Engineer: The target is a phage tail protein from Burkholderiales, or possibly one domain of it. Its sequence is: MAFNLTPTETFKETVTVNVKQANGGWKQDSYIGEFKRASEEERKALAALSDVDLVRDRLVGWSMKDDNKNDVPFTPENLDALCSFTAAVRETAVTFWQANLGAKQKN

The starting design is a 94-residue minibinder: HFSDEFGSPEQARNYARRELMFIAFEYAEQGSEPAQRLSEALVEADVEDPDEIARQAEPLVEELEREDGELDRETALEVAELVQGYLEAVEEEQ

The two are predicted to dock like this:
Amino acid sequence: MAFNLTPTETFKETVTVNVKQANGGWKQDSYIGEFKRASEEERKALAALSDVDLVRDRLVGWSMKDDNKNDVPFTPENLDALCSFTAAVRETAVTFWQANLGAKQKN
Amino acid sequence: HFSDEFGSPEQARNYARRELMFIAFEYAEQGSEPAQRLSEALVEADVEDPDEIARQAEPLVEELEREDGELDRETALEVAELVQGYLEAVEEEQ
Repeated sequence: MAFNLTPTETFKETVTVNVKQANGGWKQDSYIGEFKRASEEERKALAALSDVDLVRDRLVGWSMKDDNKNDVPFTPENLDALCSFTAAVRETAVTFWQANLGAKQKN
Repeated sequence: HFSDEFGSPEQARNYARRELMFIAFEYAEQGSEPAQRLSEALVEADVEDPDEIARQAEPLVEELEREDGELDRETALEVAELVQGYLEAVEEEQ
């Protein structure tokens, strides 16, 4: 039995967002985010950030496709769009914290 | 007092919300229904209805206080203090 004291610097996790549609219905959108892991020394300062500031600091890449199955590249412009989308940035921040706390440690 | 440790009331509110989420996530994973409800409220927390956090935290505090363990009693106190800090920070923002 082993314990690795030096986990990877990043981890990947699926972010799922329920999006209100113009027709009044709901659509579930998802992407796989790559996040910088937060250490215990960083935790207090990071926990005080807004969702936007946290996501800009911790999200370093993604695997994301649009409705036509075309890749949506990780670019500053597309990150700005994600961060302007309140439900998306909120769920991205929640996903980061749940995974960083170890609840998502598999493998 | 609570917000004095932060650069703004907004930062204090963010911190209190996140620390409550950490506790709620941990206990929800252990099967606590009150913690699950609190976690859901914290994800959708809105400064326009800050009392919802207090309402959803109360059953978790009661659950923790029914336990005989020193750690659970300390956690109940921490939840109560964080809820108070959250409410104070929201009030200071307005």

Where does it sit?

Analyst: Mainly against helical target residues, including R43, K44, A47, A48, V94, W97 and Q98, with loop residues L49 and L101 alongside. All structures and binding changes here come from computation, not measurement. Each mutant is compared with the parent, the best design so far. Mutations always refer to the binder.

Engineer: What does E5→V + F6→Y + N14→M do?

Analyst: E5 forms a salt bridge with target K44, F6 rests against K44 and A48, and N14 hydrogen-bonds to the A48 backbone. Predicted affinity is much lower, with no reliable pose. Losing those polar links may contribute.

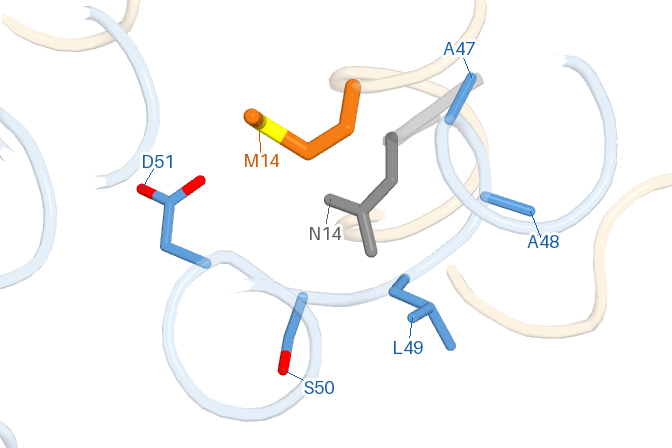
N14→M near target A48 and L49, with the old side chain gray, the new one orange and target residues blue. Throughout, dashed lines are the polar contacts of just the one model drawn; the text follows the consensus of the predictions, so the two can differ.

Engineer: And Q11→H + M21→V?

Analyst: Q11 grazes target A48, and M21 grazes V94. Predicted binding is sharply reduced and the placement is uncertain. Such light contacts don't explain the drop.

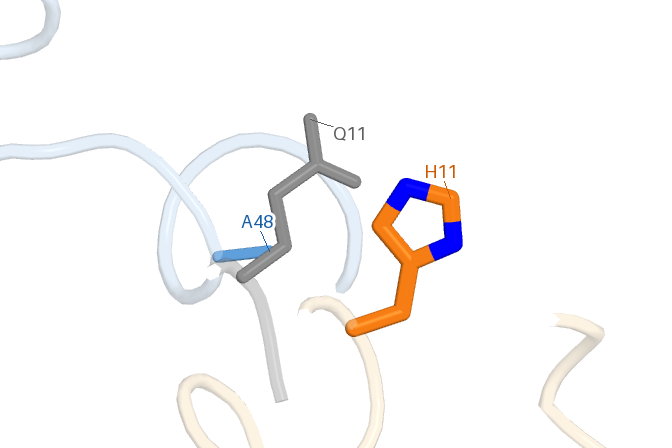
Q11→H beside target A48, overlaid on the parent's pose.

Engineer: What about E5→D + Y15→L + E29→D?

Analyst: E5 pairs with target K44, Y15 covers K44, A47 and A48, and E29 brushes A103. Predicted affinity is lower, without a dependable pose. The smaller side chains may fall short of their partners.

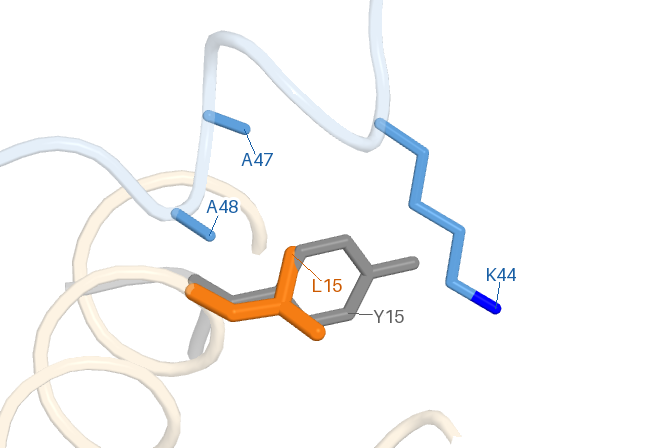
Y15→L with target K44, A47 and A48.

Engineer: How does Q11→E + F25→L fare?

Analyst: Q11 skims target A48, while F25 lies against Q98. Predicted binding is reduced, and no clear arrangement emerges. Leucine may cover less surface than the ring.

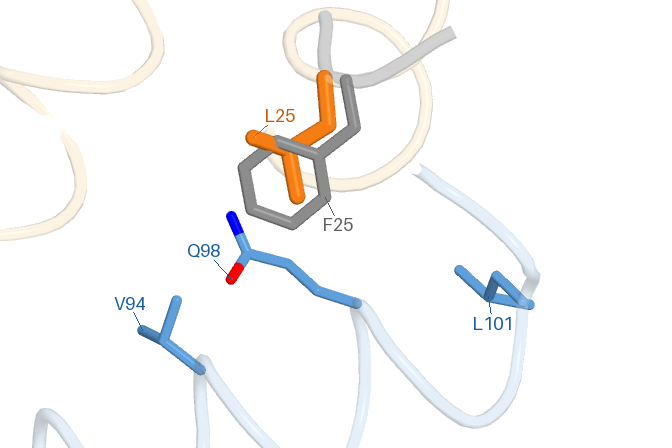
F25→L with target V94, Q98 and L101.

Engineer: And A12→D + F22→A?

Analyst: A12 has no lasting target contact, whereas F22 nestles among target R43, A47, W97 and L101. This mutant has lower predicted affinity and an unresolved pose. Alanine probably leaves that patch unfilled.

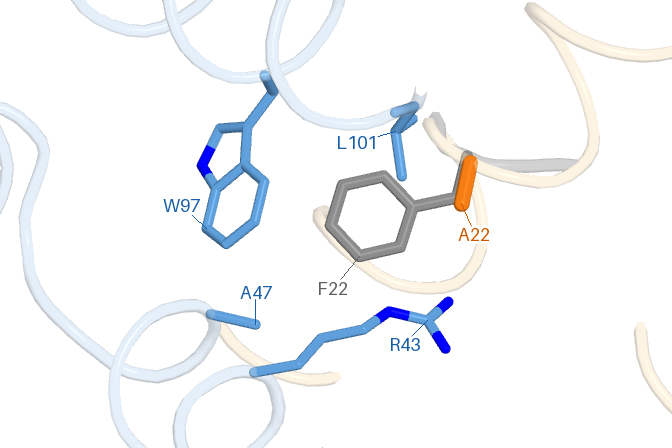
F22→A near target W97 and L101, overlaid on the parent's pose.

Engineer: What happens with F6→M + E10→R + R18→K?

Analyst: F6 meets target K44 and A48, and E10 has no regular partner. R18 contacts A47 and W97, hydrogen-bonds to the A47 and L49 backbones, and pairs with D51. Predicted binding is greatly reduced, with no trustworthy pose. Lysine keeps the charge but perhaps not the hydrogen-bond geometry.

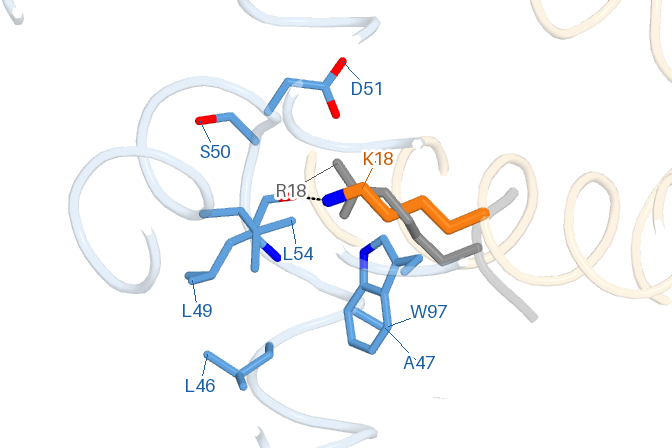
R18→K with target A47, L49, D51 and W97.

Engineer: What about N14→L + F25→L?

Analyst: N14 bonds to the target's A48 backbone, and F25 leans on Q98. Predicted affinity is far lower, and the pose is uncertain. The drop exceeds that of the earlier F25→L mutant, possibly because leucine cannot make N14's hydrogen bond.

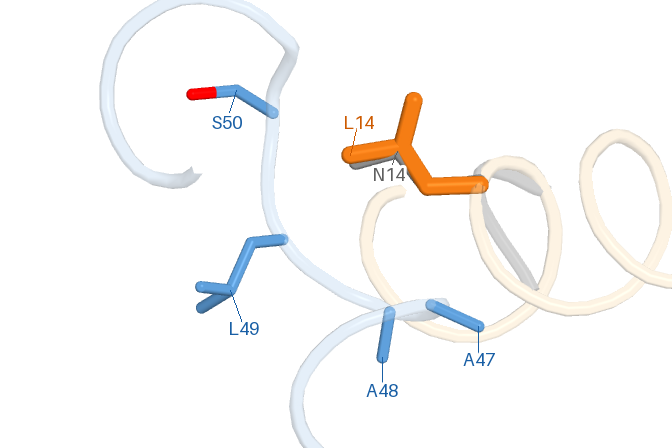
N14→L near target A48 and L49, overlaid on the parent's pose.

Engineer: And N14→D + V43→L?

Analyst: N14 sits against target A48 and L49, and binder V43 against V94. Predicted binding is strongly reduced, with no settled placement. Aspartate resembles asparagine in shape but cannot donate to a backbone carbonyl, which may matter.

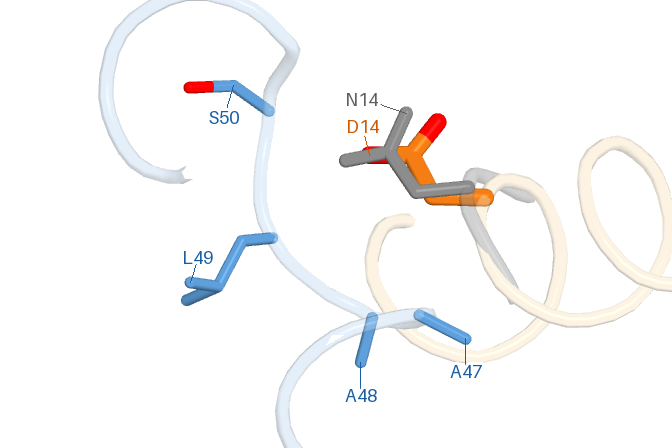
N14→D with target A47 through S50.

Engineer: How about F22→M + D46→E?

Analyst: F22 touches target R43, A47, W97 and L101, while D46 has no steady contact. Predicted binding is improved, so this becomes the parent. M22 and neighboring M21 both lie against W97, and E46 grazes R90. Flexible methionine may fit around the tryptophan while keeping bulk that alanine lacks, though E46 could contribute.

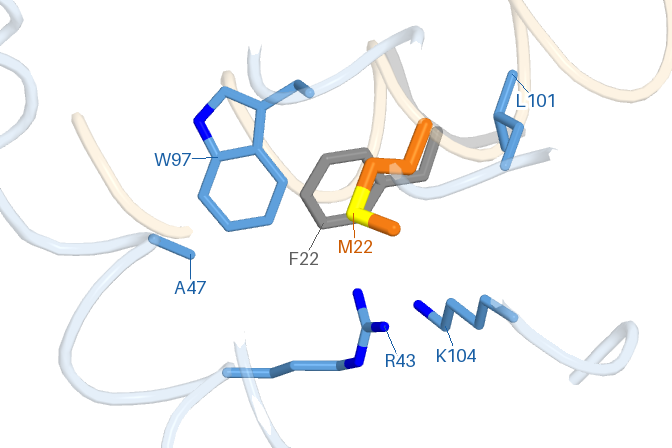
F22→M with target R43, A47, W97 and L101.

Engineer: What does F25→Y + E44→L do?

Analyst: F25 rests on target Q98, and binder E44 brushes R90. Predicted affinity is much lower, with no convincing pose. The added hydroxyl or the lost charge could be responsible.

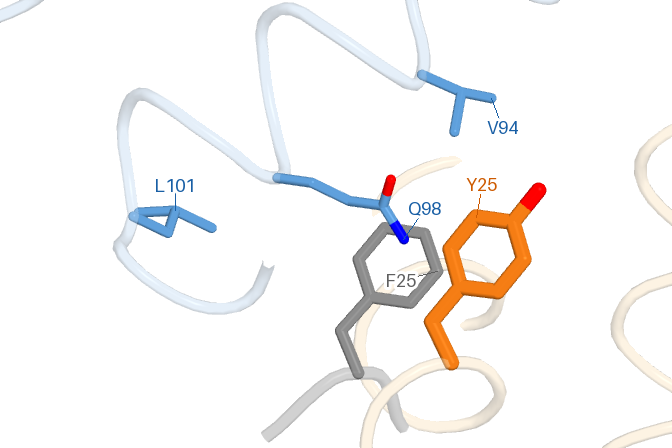
F25→Y with target V94, Q98 and L101.

Engineer: And Q30→E + L71→F?

Analyst: Neither original residue consistently touches the target. Predicted binding is reduced and the placement is unclear. The contacts offer no explanation.

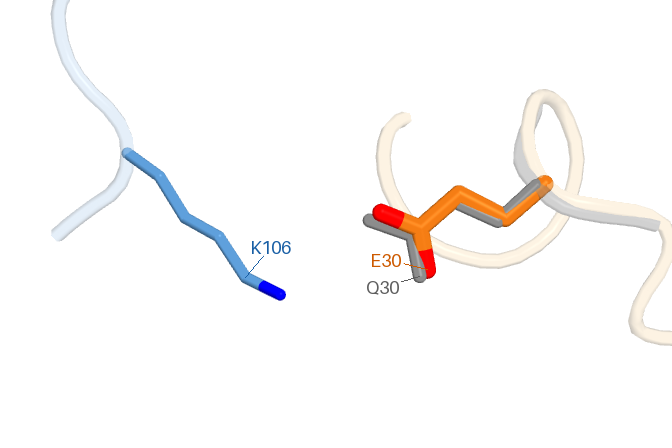
Q30→E and target K106, overlaid on the parent's pose.

Engineer: What about Y15→E + E44→Q?

Analyst: Y15 spans target K44, A47 and A48, and binder E44 skims R90. The mutant has far lower predicted affinity and no reliable pose. A carboxylate probably makes a poor cover for alanine methyl groups.

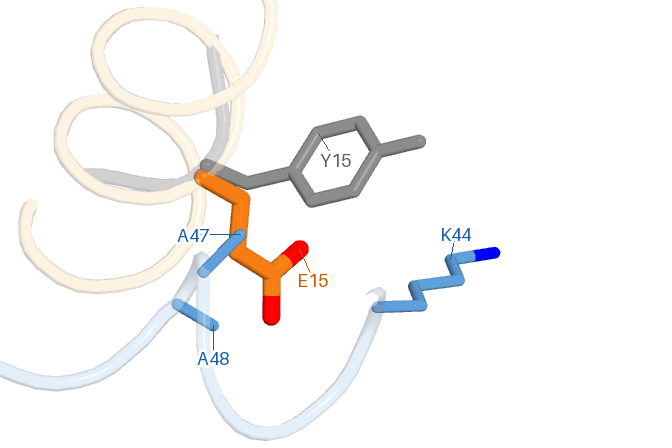
Y15→E with target K44, A47 and A48.

Engineer: How does Q11→A + R18→H fare?

Analyst: Q11 grazes target A48. R18 contacts A47 and W97, bonds to the L49 backbone and pairs with D51. Predicted affinity is much higher, making this the parent. A11 still grazes A48, while H18 stays against A47 and W97 and hydrogen-bonds to D51 and the A47 backbone. Binder E29 reaches K104, and V43 and E44 engage R90, although F6 leaves A48 and M21 leaves W97. A compact hydrogen-bond donor may seat the helix better, but neither mutation is isolated.

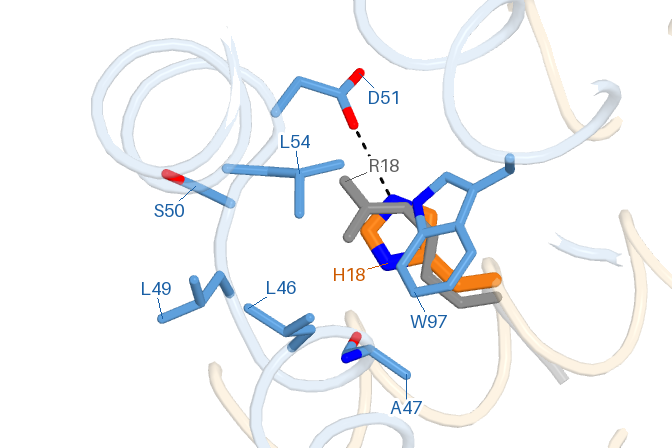
R18→H with target A47, D51 and W97.

Engineer: And F25→M + V43→T?

Analyst: F25 meets target Q98, and binder V43 lies against R90 and V94. Predicted binding is reduced. M25 touches V94 and Q98, while T43 trades its packing for a backbone hydrogen bond with R90. Binder Y15 and H18 lose their hydrogen bonds to A47, and H18 also loses D51, suggesting the helix shifts.

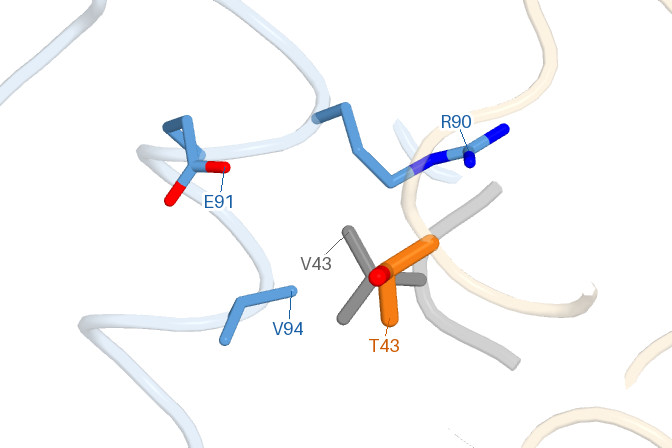
V43→T with target R90, E91 and V94.

Engineer: What about H18→N + L71→E?

Analyst: H18 touches target W97 and bonds to D51 and the A47 backbone, while L71 has no lasting contact. Predicted binding is improved, and both mutations carry forward. N18 keeps A47 and W97 but not D51, and E71 has no target partner. M21 regains W97 and binder L42 makes a backbone hydrogen bond with R90, although R17 nears that like charge and the recent E29, V43 and E44 contacts lapse. The A47 bond seems more important than reaching D51.

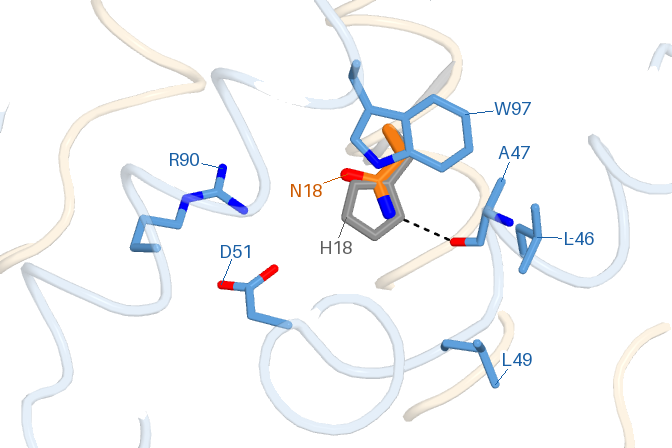
H18→N with target A47, D51 and W97.

Engineer: And N14→M + N18→M?

Analyst: The asparagines bond to the target backbone at A48 and A47, respectively. Predicted affinity is far lower, with the pose unresolved. Methionine's side chain cannot replace either bond, a likely cause.

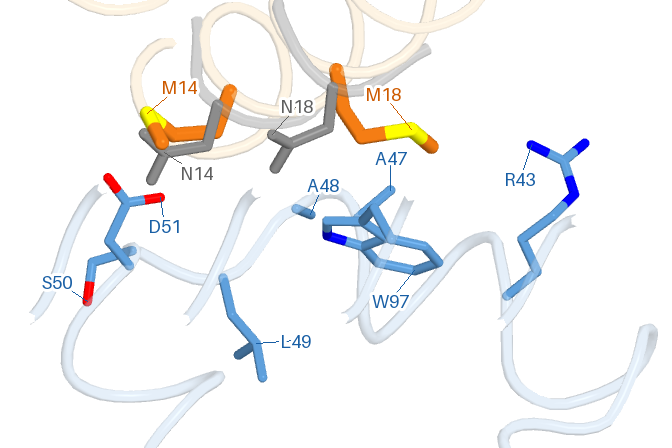
N14→M + N18→M with target A47, A48 and W97.

Engineer: What happens with Y15→F + N18→Q?

Analyst: Y15 covers target K44, A47 and A48, and N18 bonds to A47 beside W97. Predicted binding is greatly reduced. F15 preserves tyrosine's contacts, but Q18 hydrogen-bonds to W97 instead of A47, and the backbone bond with R90 passes from binder L42 to E44. Glutamine's extra carbon may misplace the amide, though the missing hydroxyl could also matter.

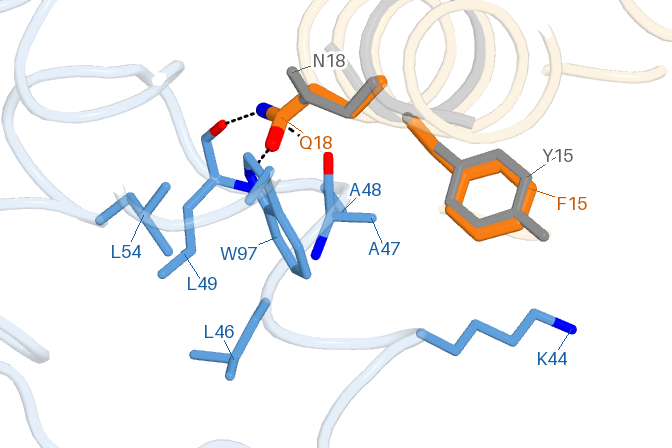
Y15→F + N18→Q with target K44, A47, A48 and W97.

Engineer: How about Q30→R + Q56→L + Q84→R?

Analyst: None of these glutamines steadily contacts the target. Predicted affinity is higher, so this is the new parent. The replacements make no steady contacts either, while binder R17 loses its salt bridge with D51 and A45 leaves target A87. The contacts don't account for the gain.

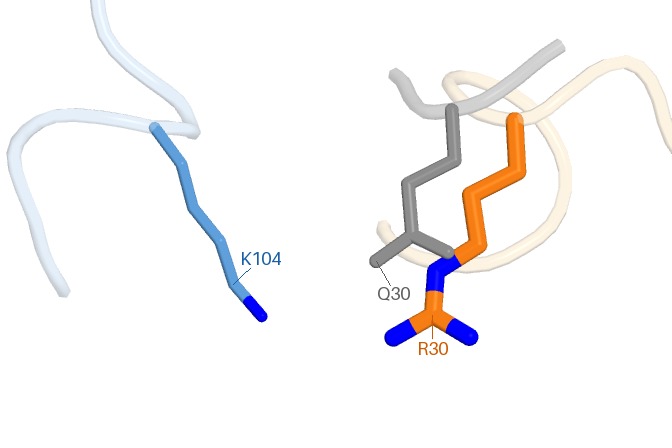
Q30→R and target K104.

Engineer: And E44→Y + E81→R?

Analyst: Binder E44 brushes target R90, and E81 has no regular partner. Predicted binding is reduced. Y44 grazes E91, R81 finds no partner, and binder M21 loses V94. Removing negative charge near R90 may contribute.

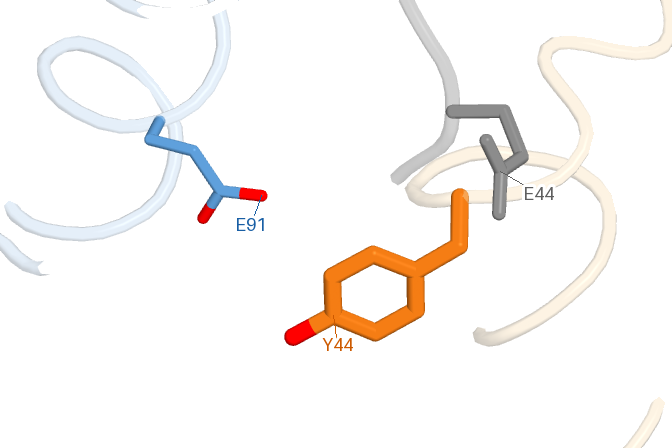
E44→Y beside target E91.

Engineer: Which design is best overall?

Analyst: The one carrying Q11→A + R18→N + F22→M + Q30→R + D46→E + Q56→L + L71→E + Q84→R. Its predicted affinity is far higher than the start's, and its interface is modelled with confidence. Its sequence is: HFSDEFGSPEAARNYARNELMMIAFEYAERGSEPAQRLSEALVEAEVEDPDEIARLAEPLVEELEREDGEEDRETALEVAELVRGYLEAVEEEQ

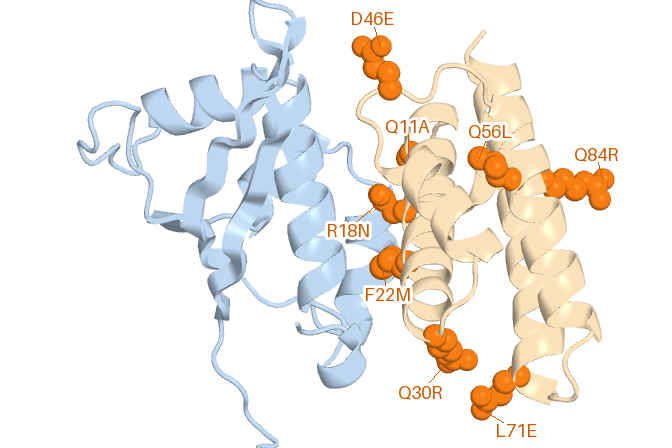
The final complex, with the target pale blue, the binder pale orange and side chains that differ from the start as orange spheres.

Engineer: So what does this target want from a binder?

Analyst: The predictions favor compact hydrogen-bond donors facing the target backbone: binder N14 at A48, and asparagine or histidine at position 18 for A47. They favor hydrophobic cover from Y15 over K44, A47 and A48, M21 and M22 around W97, F25 against V94 and Q98, and V43 against V94. Binder E5 and E19 supply acidic partners for target K44 and R43.

The predictions discourage replacing N14, Y15, F25, V43 or E44, shrinking position 22 to alanine, and placing lysine, methionine or glutamine at 18. Every mutant combines mutations, so each preference for an individual residue remains an inference.